Designing a nanobody against a Rieske domain protein

Our target is a Rieske domain-containing protein from a Flavobacteriales bacterium. The site is a patch of strands and loops offering hydrophobic side chains, a pair of acidic residues and several glycines with accessible backbone.

The target sequence: MKKLLLLFLIISFCSQSCETNNNYIPDVYVQFQIPLTEIGGIGQAIYTNDNYGVKGIIIYHEGFNNYLAFDRACSYAPQENCEKVELDDILSPSFLVDSCCGSTFFLSDGTPTGGPASLPLKQYHTSTDGSYLYISN

The starting nanobody: QVQLVESGGGLVQPRGSLRLSCAASGFTSNIYLMSWYRQAPGKEREMVSTILVGDDFTNYSDSVKGRFTISRDNAKNTVYLHMNSLKPEDTAVYYCNARAPRSDPWGQGTQVTVSS

Co-folded model of the target and the binder:
Amino acid sequence: MKKLLLLFLIISFCSQSCETNNNYIPDVYVQFQIPLTEIGGIGQAIYTNDNYGVKGIIIYHEGFNNYLAFDRACSYAPQENCEKVELDDILSPSFLVDSCCGSTFFLSDGTPTGGPASLPLKQYHTSTDGSYLYISN
Amino acid sequence: QVQLVESGGGLVQPRGSLRLSCAASGFTSNIYLMSWYRQAPGKEREMVSTILVGDDFTNYSDSVKGRFTISRDNAKNTVYLHMNSLKPEDTAVYYCNARAPRSDPWGQGTQVTVSS
Repeated sequence: MKKLLLLFLIISFCSQSCETNNNYIPDVYVQFQIPLTEIGGIGQAIYTNDNYGVKGIIIYHEGFNNYLAFDRACSYAPQENCEKVELDDILSPSFLVDSCCGSTFFLSDGTPTGGPASLPLKQYHTSTDGSYLYISN
Repeated sequence: QVQLVESGGGLVQPRGSLRLSCAASGFTSNIYLMSWYRQAPGKEREMVSTILVGDDFTNYSDSVKGRFTISRDNAKNTVYLHMNSLKPEDTAVYYCNARAPRSDPWGQGTQVTVSS
């Protein structure tokens, strides 16, 4: 009885330690399409429906037939509702900002440039048939 | 709270130079953007220059490109506006602005007057 109770305590401590790695942007199923006409020209970025991904997805038309898609969940404390990246009226389209924590990210690759975030944004795969952009993971 | 204090304004002759300073104090750790705006008499306030705190990114209005330079002190939440080749149309009150989480403070402004 006492040895079995001690074994449960050891397993419990191990489980608590293993949870420290769950602070990143979670994986969710992403599979959708959007007409290219909704995205605009090279150098433009748009928000998608907030229901896609963890906190919505930003699509950036970086270059000729080159579209990038990032989850709006900030890589700093992504479990907090306010920790969400946005286009900034001064910094757009070069950078994204989380106005909750003050983290900034390059829109070109989703990497952090300042503030408390230290990990990149979650990026989704993109492909196009010339009429639609397909976003998936 | 974040507090902003501008200094360095004054009277200058055309084609002259001035250096404005904006010192930030208080809860400055999460300031991510610092900007200079100006407002001439009878006009709306307009952006002059901006700097991203965590990167070397700077931006300028078309009216000041090539004449004004924004810079930041490495360890401090202090920005400078180096104004060169000044024109009478640069006459305005110059304001410092910062963007931080839940805070978008303004300084009280500093007058720049370029004699005509």

Residues are numbered sequentially along each chain, not by an antibody scheme. Every structure and outcome here is a computed prediction, with no measured affinity behind it.

At the outset, the binder's CDR1 puts Y32 against target V97, G102 and T104, and L33 against I90 and L91, while its N30 hydrogen-bonds to the target's C101 backbone. In CDR2, T50 meets target I90, and L52, D55 and F57 gather around target F95. In CDR3, R99 forms salt bridges with target D88 and D89, and P101 rests against target C100, C101 and G102. Each step mutates the best design so far, which we call the parent.

1. F57R — predicted call: far worse. In the parent, this CDR2 phenylalanine lies against target L91 and F95. With arginine there is no reliable pose, so we cannot read new contacts, but a flexible, charged side chain is probably a poor partner for that greasy surface.

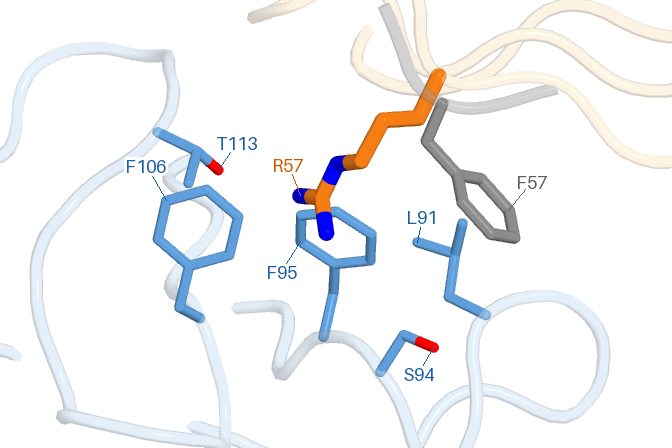
F57R overlaid on the parent's pose near target L91, S94 and F95, with the old side chain gray, the new one orange and target residues blue. In every panel, a dashed line is a polar contact in that particular model; the discussion ignores those that don't recur across predictions.

2. When you put N30Y and L52P into the binder, predicted affinity falls sharply. N30 supplies the hydrogen bond to target C101, and L52 contacts target L91, F95 and T104. The variant has no dependable placement. Proline could disturb CDR2 and tyrosine could spoil the bond, but we cannot divide the blame.

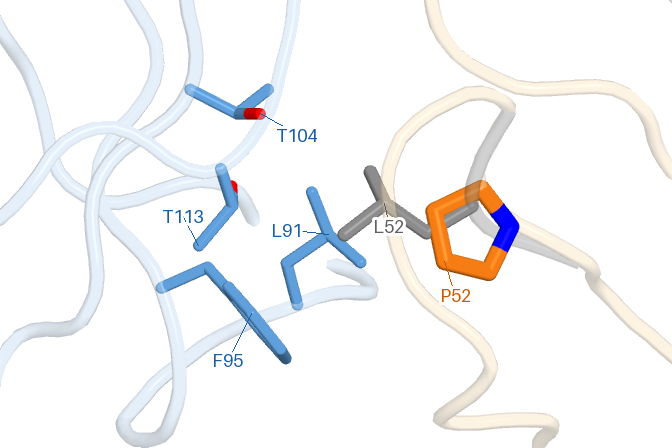
L52P overlaid on the parent's pose, with target L91, F95 and T104.

3. P101R in the binder is expected to lower affinity. The CDR3 proline sits against the target's C100 to G102 stretch, and the arginine variant's pose is uncertain. A compact ring that also restrains its own loop may suit this spot better than a long, charged chain.

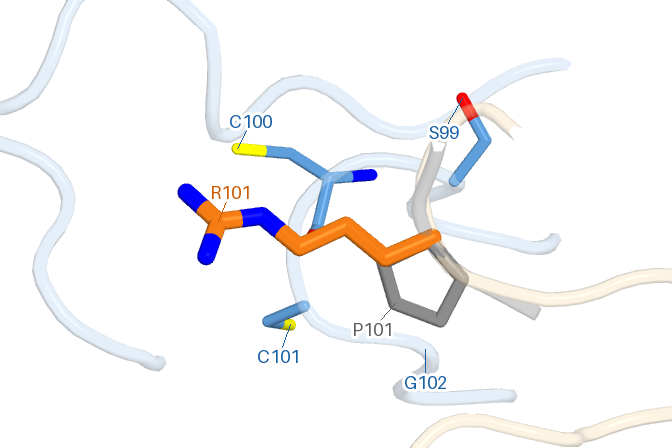
P101R beside target S99, C100, C101 and G102.

4. Against the target, the form with Y32L and D55N is predicted to perform far worse than the parent. Y32 lies across target V97, G102 and T104, and D55 touches target F95. No trustworthy pose emerges. Losing the broad tyrosine is the larger chemical change, though this step alone cannot separate the mutations.

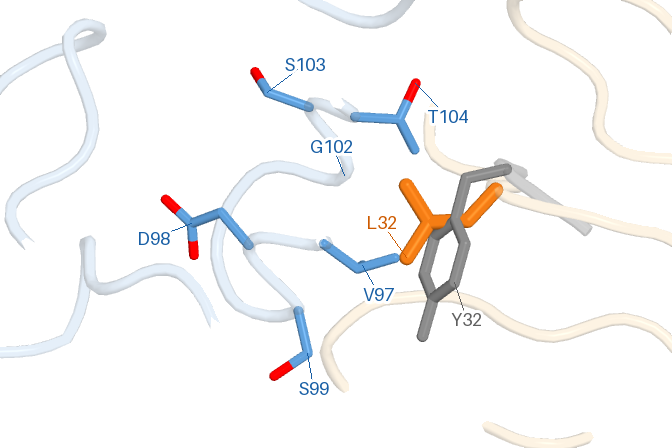
Y32L overlaid on the parent's pose, with target V97, G102 and T104.

5. In the variant with G54Y and D55N, modelled recognition of the target is better. The CDR2 glycine only grazes target T113 and G114. Tyrosine hydrogen-bonds to the target's G102 backbone and lies against G102, T104, T113, G114 and G115, where the glycines leave room for a ring. N55 now just brushes target F95. Binder F57 gains target S94, while N30 loses its hydrogen bond, R99 loses target I90 and P101 loses target G102. The new tyrosine contacts are a plausible cause, but the mutations come together, and both carry forward.

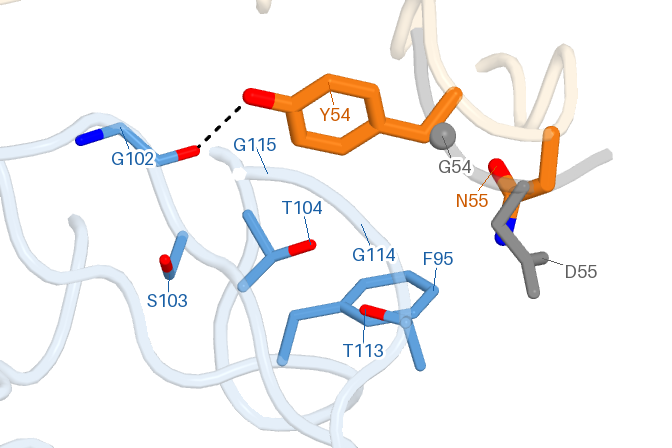
G54Y and D55N with target F95, G102, T104 and T113 to G115.

6. With the parent as the baseline, R102G raises predicted affinity. This CDR3 arginine makes only glancing contact with target C82, S99 and C100, and the glycine merely skims S99. The contacts do not explain the gain; perhaps the loop settles more easily without the bulky charge. This becomes the parent.

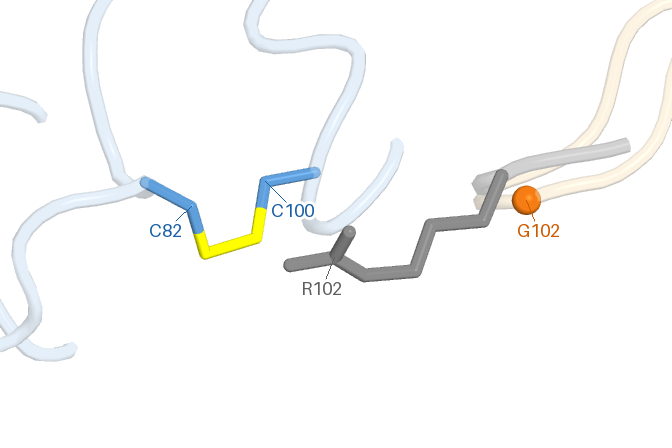
R102G near target C82 and C100.

7. S29D with F57R — predicted call: far worse. S29, in CDR1, has no stable contact with the target, whereas F57 now leans on target S94 and F95. The variant cannot be placed with confidence. Step 1 makes the arginine our suspect, and the aspartate's own effect stays unknown.

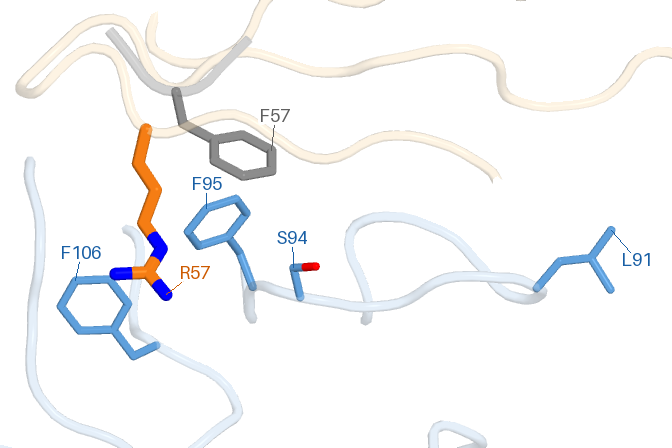
F57R with target L91, S94 and F95.

8. When you put Y32F into the binder, computed affinity drops steeply. Phenylalanine still contacts target V97 and G102, yet the interface shifts around it. Binder Y37 and M47 pick up target I90, and F57 picks up L91. Meanwhile, L33 loses target I90, P101 loses target C100, and R99 loses its salt bridge to target D89. The tyrosine hydroxyl may help set the binder's position, although we see no hydrogen bond from it to the target.

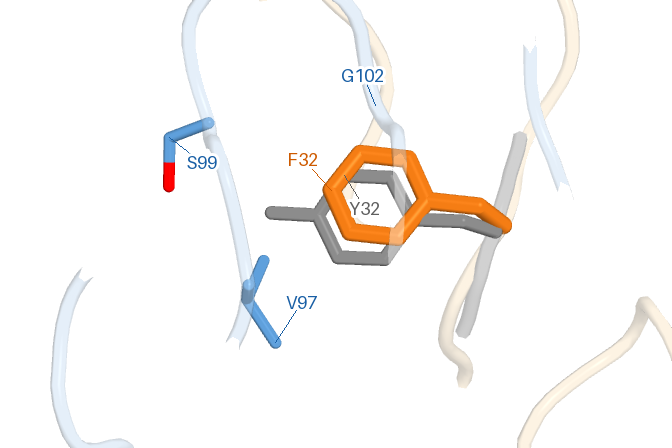
Y32F beside target V97, S99 and G102.

9. F57R alone, in the current parent, is expected to lower affinity greatly. The ring's contacts with target S94 and F95 give way to an unresolved pose. So arginine is enough to account for step 7 without any help from S29D.

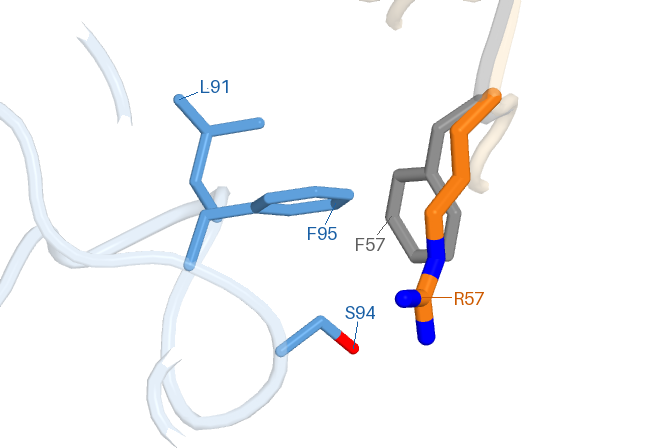
F57R overlaid on the parent's pose, with target L91, S94 and F95.

10. Against the target, the form with L33M and S103E is predicted to do far worse than the parent. Leucine in CDR1 touches target I90 and L91, and methionine keeps only L91. Binder position 103, in CDR3, makes no lasting contact as either residue. Binder M47 gains target I90, but Y54 loses its packing against target G102 and R99 loses the D89 salt bridge. Either the altered shape or the added negative charge, facing an acidic patch, could be responsible.

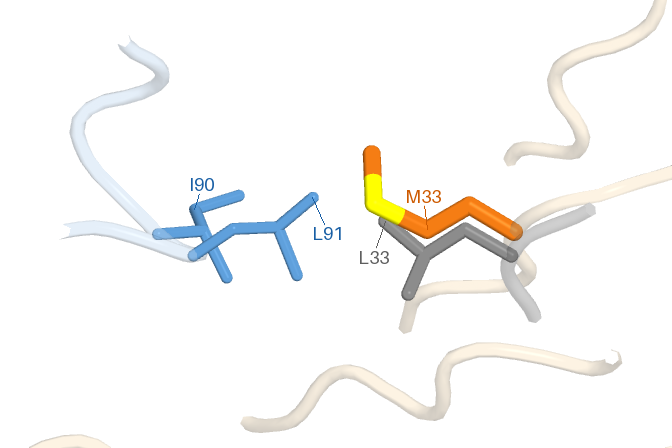
L33M with target I90 and L91.

11. In the Y32H variant, predicted recognition is much poorer. Tyrosine covers target V97 and G102, while histidine yields no convincing pose. Since phenylalanine also fares badly, an aromatic ring alone seems insufficient, and the position apparently needs tyrosine's full length and polar tip.

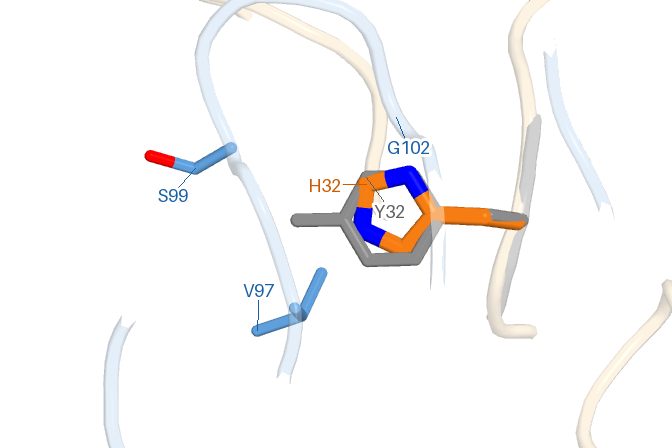
Y32H overlaid on the parent's pose, with target V97, S99 and G102.

12. Taking the parent as the baseline, R99Y lowers modelled affinity severely. The CDR3 arginine pairs with target D88 and D89, and the tyrosine variant has no reliable pose. A neutral ring cannot form those salt bridges, which suggests that the charge pairing anchors this side of the interface.

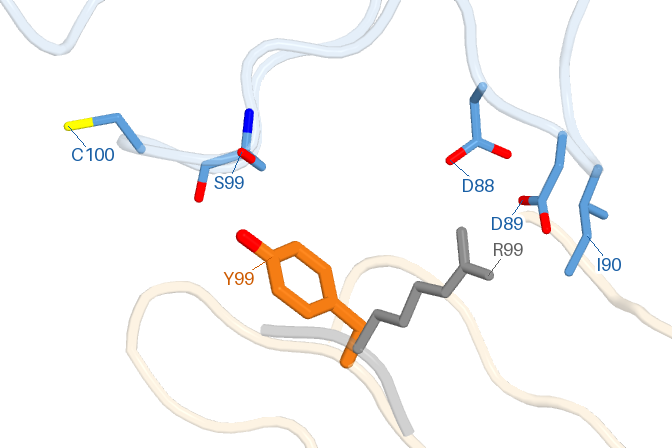
R99Y overlaid on the parent's pose, with target D88, D89 and I90.

13. Y54T — predicted call: worse. Threonine hydrogen-bonds to target T104 and touches G114, but gives up the backbone bond to G102 and most of the surface the ring covers. Binder Y32 gains target S99, while L33 loses L91 and F57 loses S94. This isolates position 54 and supports the idea that tyrosine's reach contributes to the gain in step 5.

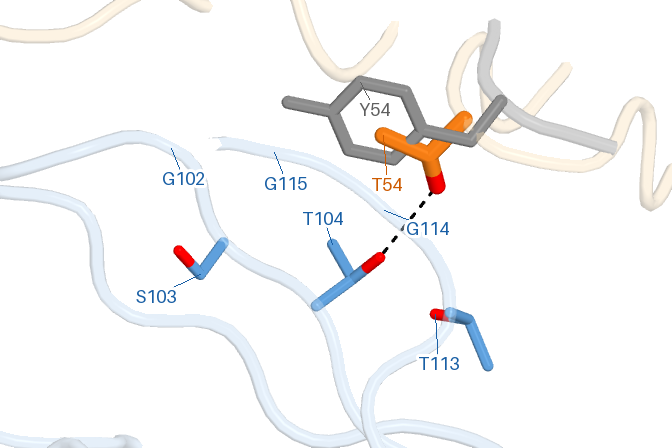
Y54T with target G102, T104 and T113 to G115.

14. When you put T50I into the binder, predicted affinity falls. Both side chains contact target I90 from CDR2, so the extra hydrophobic bulk finds no new partner. Target L91 loses binder L52 and gains F57 instead. The larger residue may be nudging its neighbours out of a good fit.

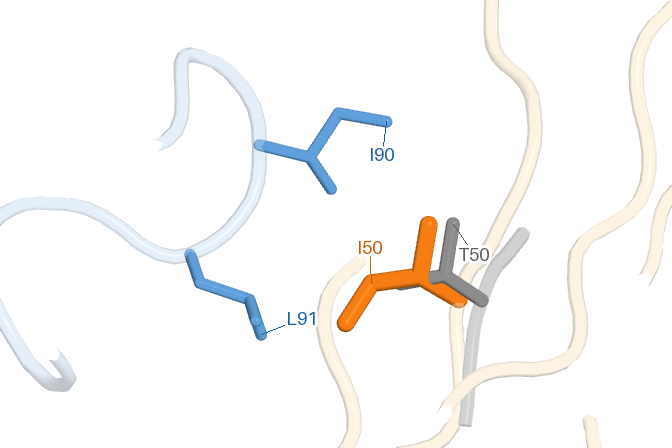
T50I beside target I90 and L91.

15. N55R with F57M in the binder is expected to lower affinity substantially. Where asparagine only skims target F95, arginine reaches target T113 and hydrogen-bonds to its backbone. Methionine keeps target F95 but lacks phenylalanine's contact with S94. Binder R99 regains target I90 and P101 regains target G102, while L33 loses L91. Losing the ring may outweigh the new bond, though neither mutation is tested alone.

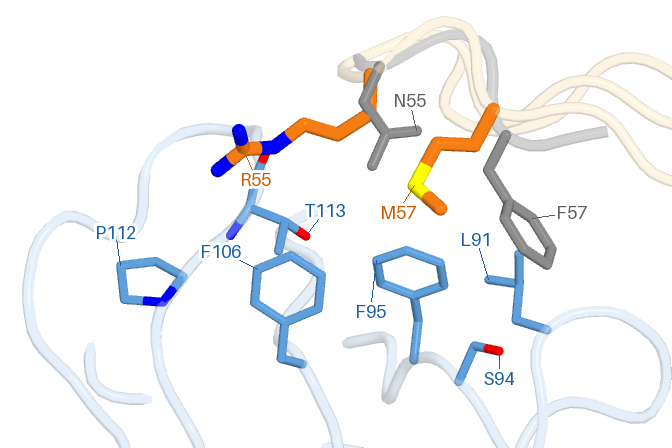
N55R and F57M with target L91, S94, F95 and T113.

16. Against the target, the F57W form is predicted to perform better than the parent. Tryptophan keeps the contacts with target S94 and F95 and adds L91. A broad aromatic face seems to suit this hydrophobic patch, which fits the poor showing of the arginine and methionine variants. We carry it forward.

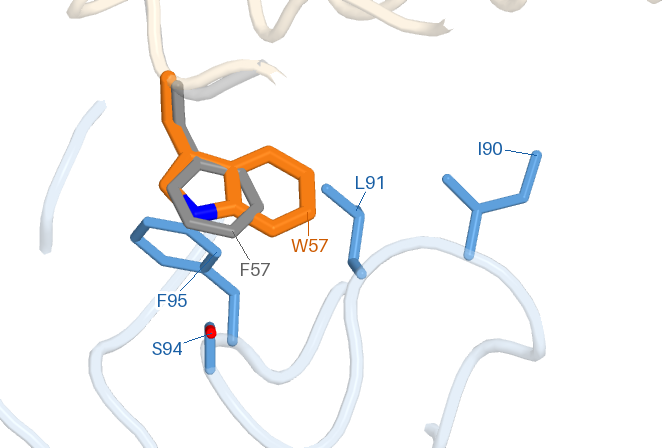
F57W with target I90, L91, S94 and F95.

17. In the P101K variant, computed recognition is much poorer. Lysine contacts target C100 and C101 just as proline does, and binder R99 even gains target I90, so the contacts do not explain the loss. As with arginine in step 3, the cost may lie in the added charge or a less rigid CDR3.

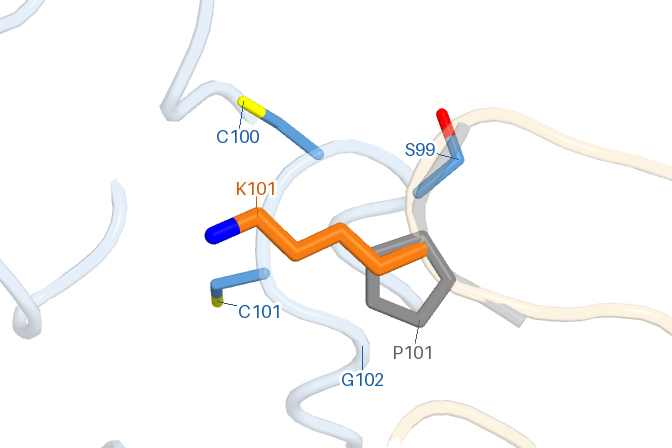
P101K beside target S99, C100, C101 and G102.

The best design is the one from step 16, carrying G54Y, D55N, F57W and R102G. It is predicted to bind far better than the start, and its interface is modelled with confidence.

The final sequence: QVQLVESGGGLVQPRGSLRLSCAASGFTSNIYLMSWYRQAPGKEREMVSTILVYNDWTNYSDSVKGRFTISRDNAKNTVYLHMNSLKPEDTAVYYCNARAPGSDPWGQGTQVTVSS

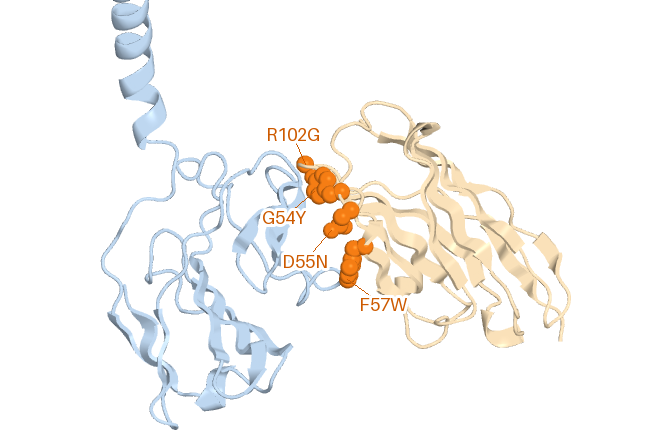
The final complex, with the target pale blue, the binder pale orange and side chains that differ from the start as orange spheres.

So what does this target want from a binder? The predictions favor aromatic side chains at three places: tryptophan at 57 over target L91, S94 and F95; tyrosine at 54, bonding to the target's G102 backbone and covering T104, G114 and G115; and tyrosine specifically at 32, against target V97 and G102. They favor arginine at 99 for target D88 and D89, proline at 101 against target C100 and C101, and a modest threonine at 50 beside target I90. The binder's L33 and L52 complete the hydrophobic contact around target L91, though they are only changed alongside other mutations. At binder position 102, glycine is preferred to arginine.

The changes to avoid, by these predictions, are arginine at 57, long positive side chains at 101, a neutral ring at 99, extra bulk at 50, and trimming either tyrosine, even by just the hydroxyl at 32.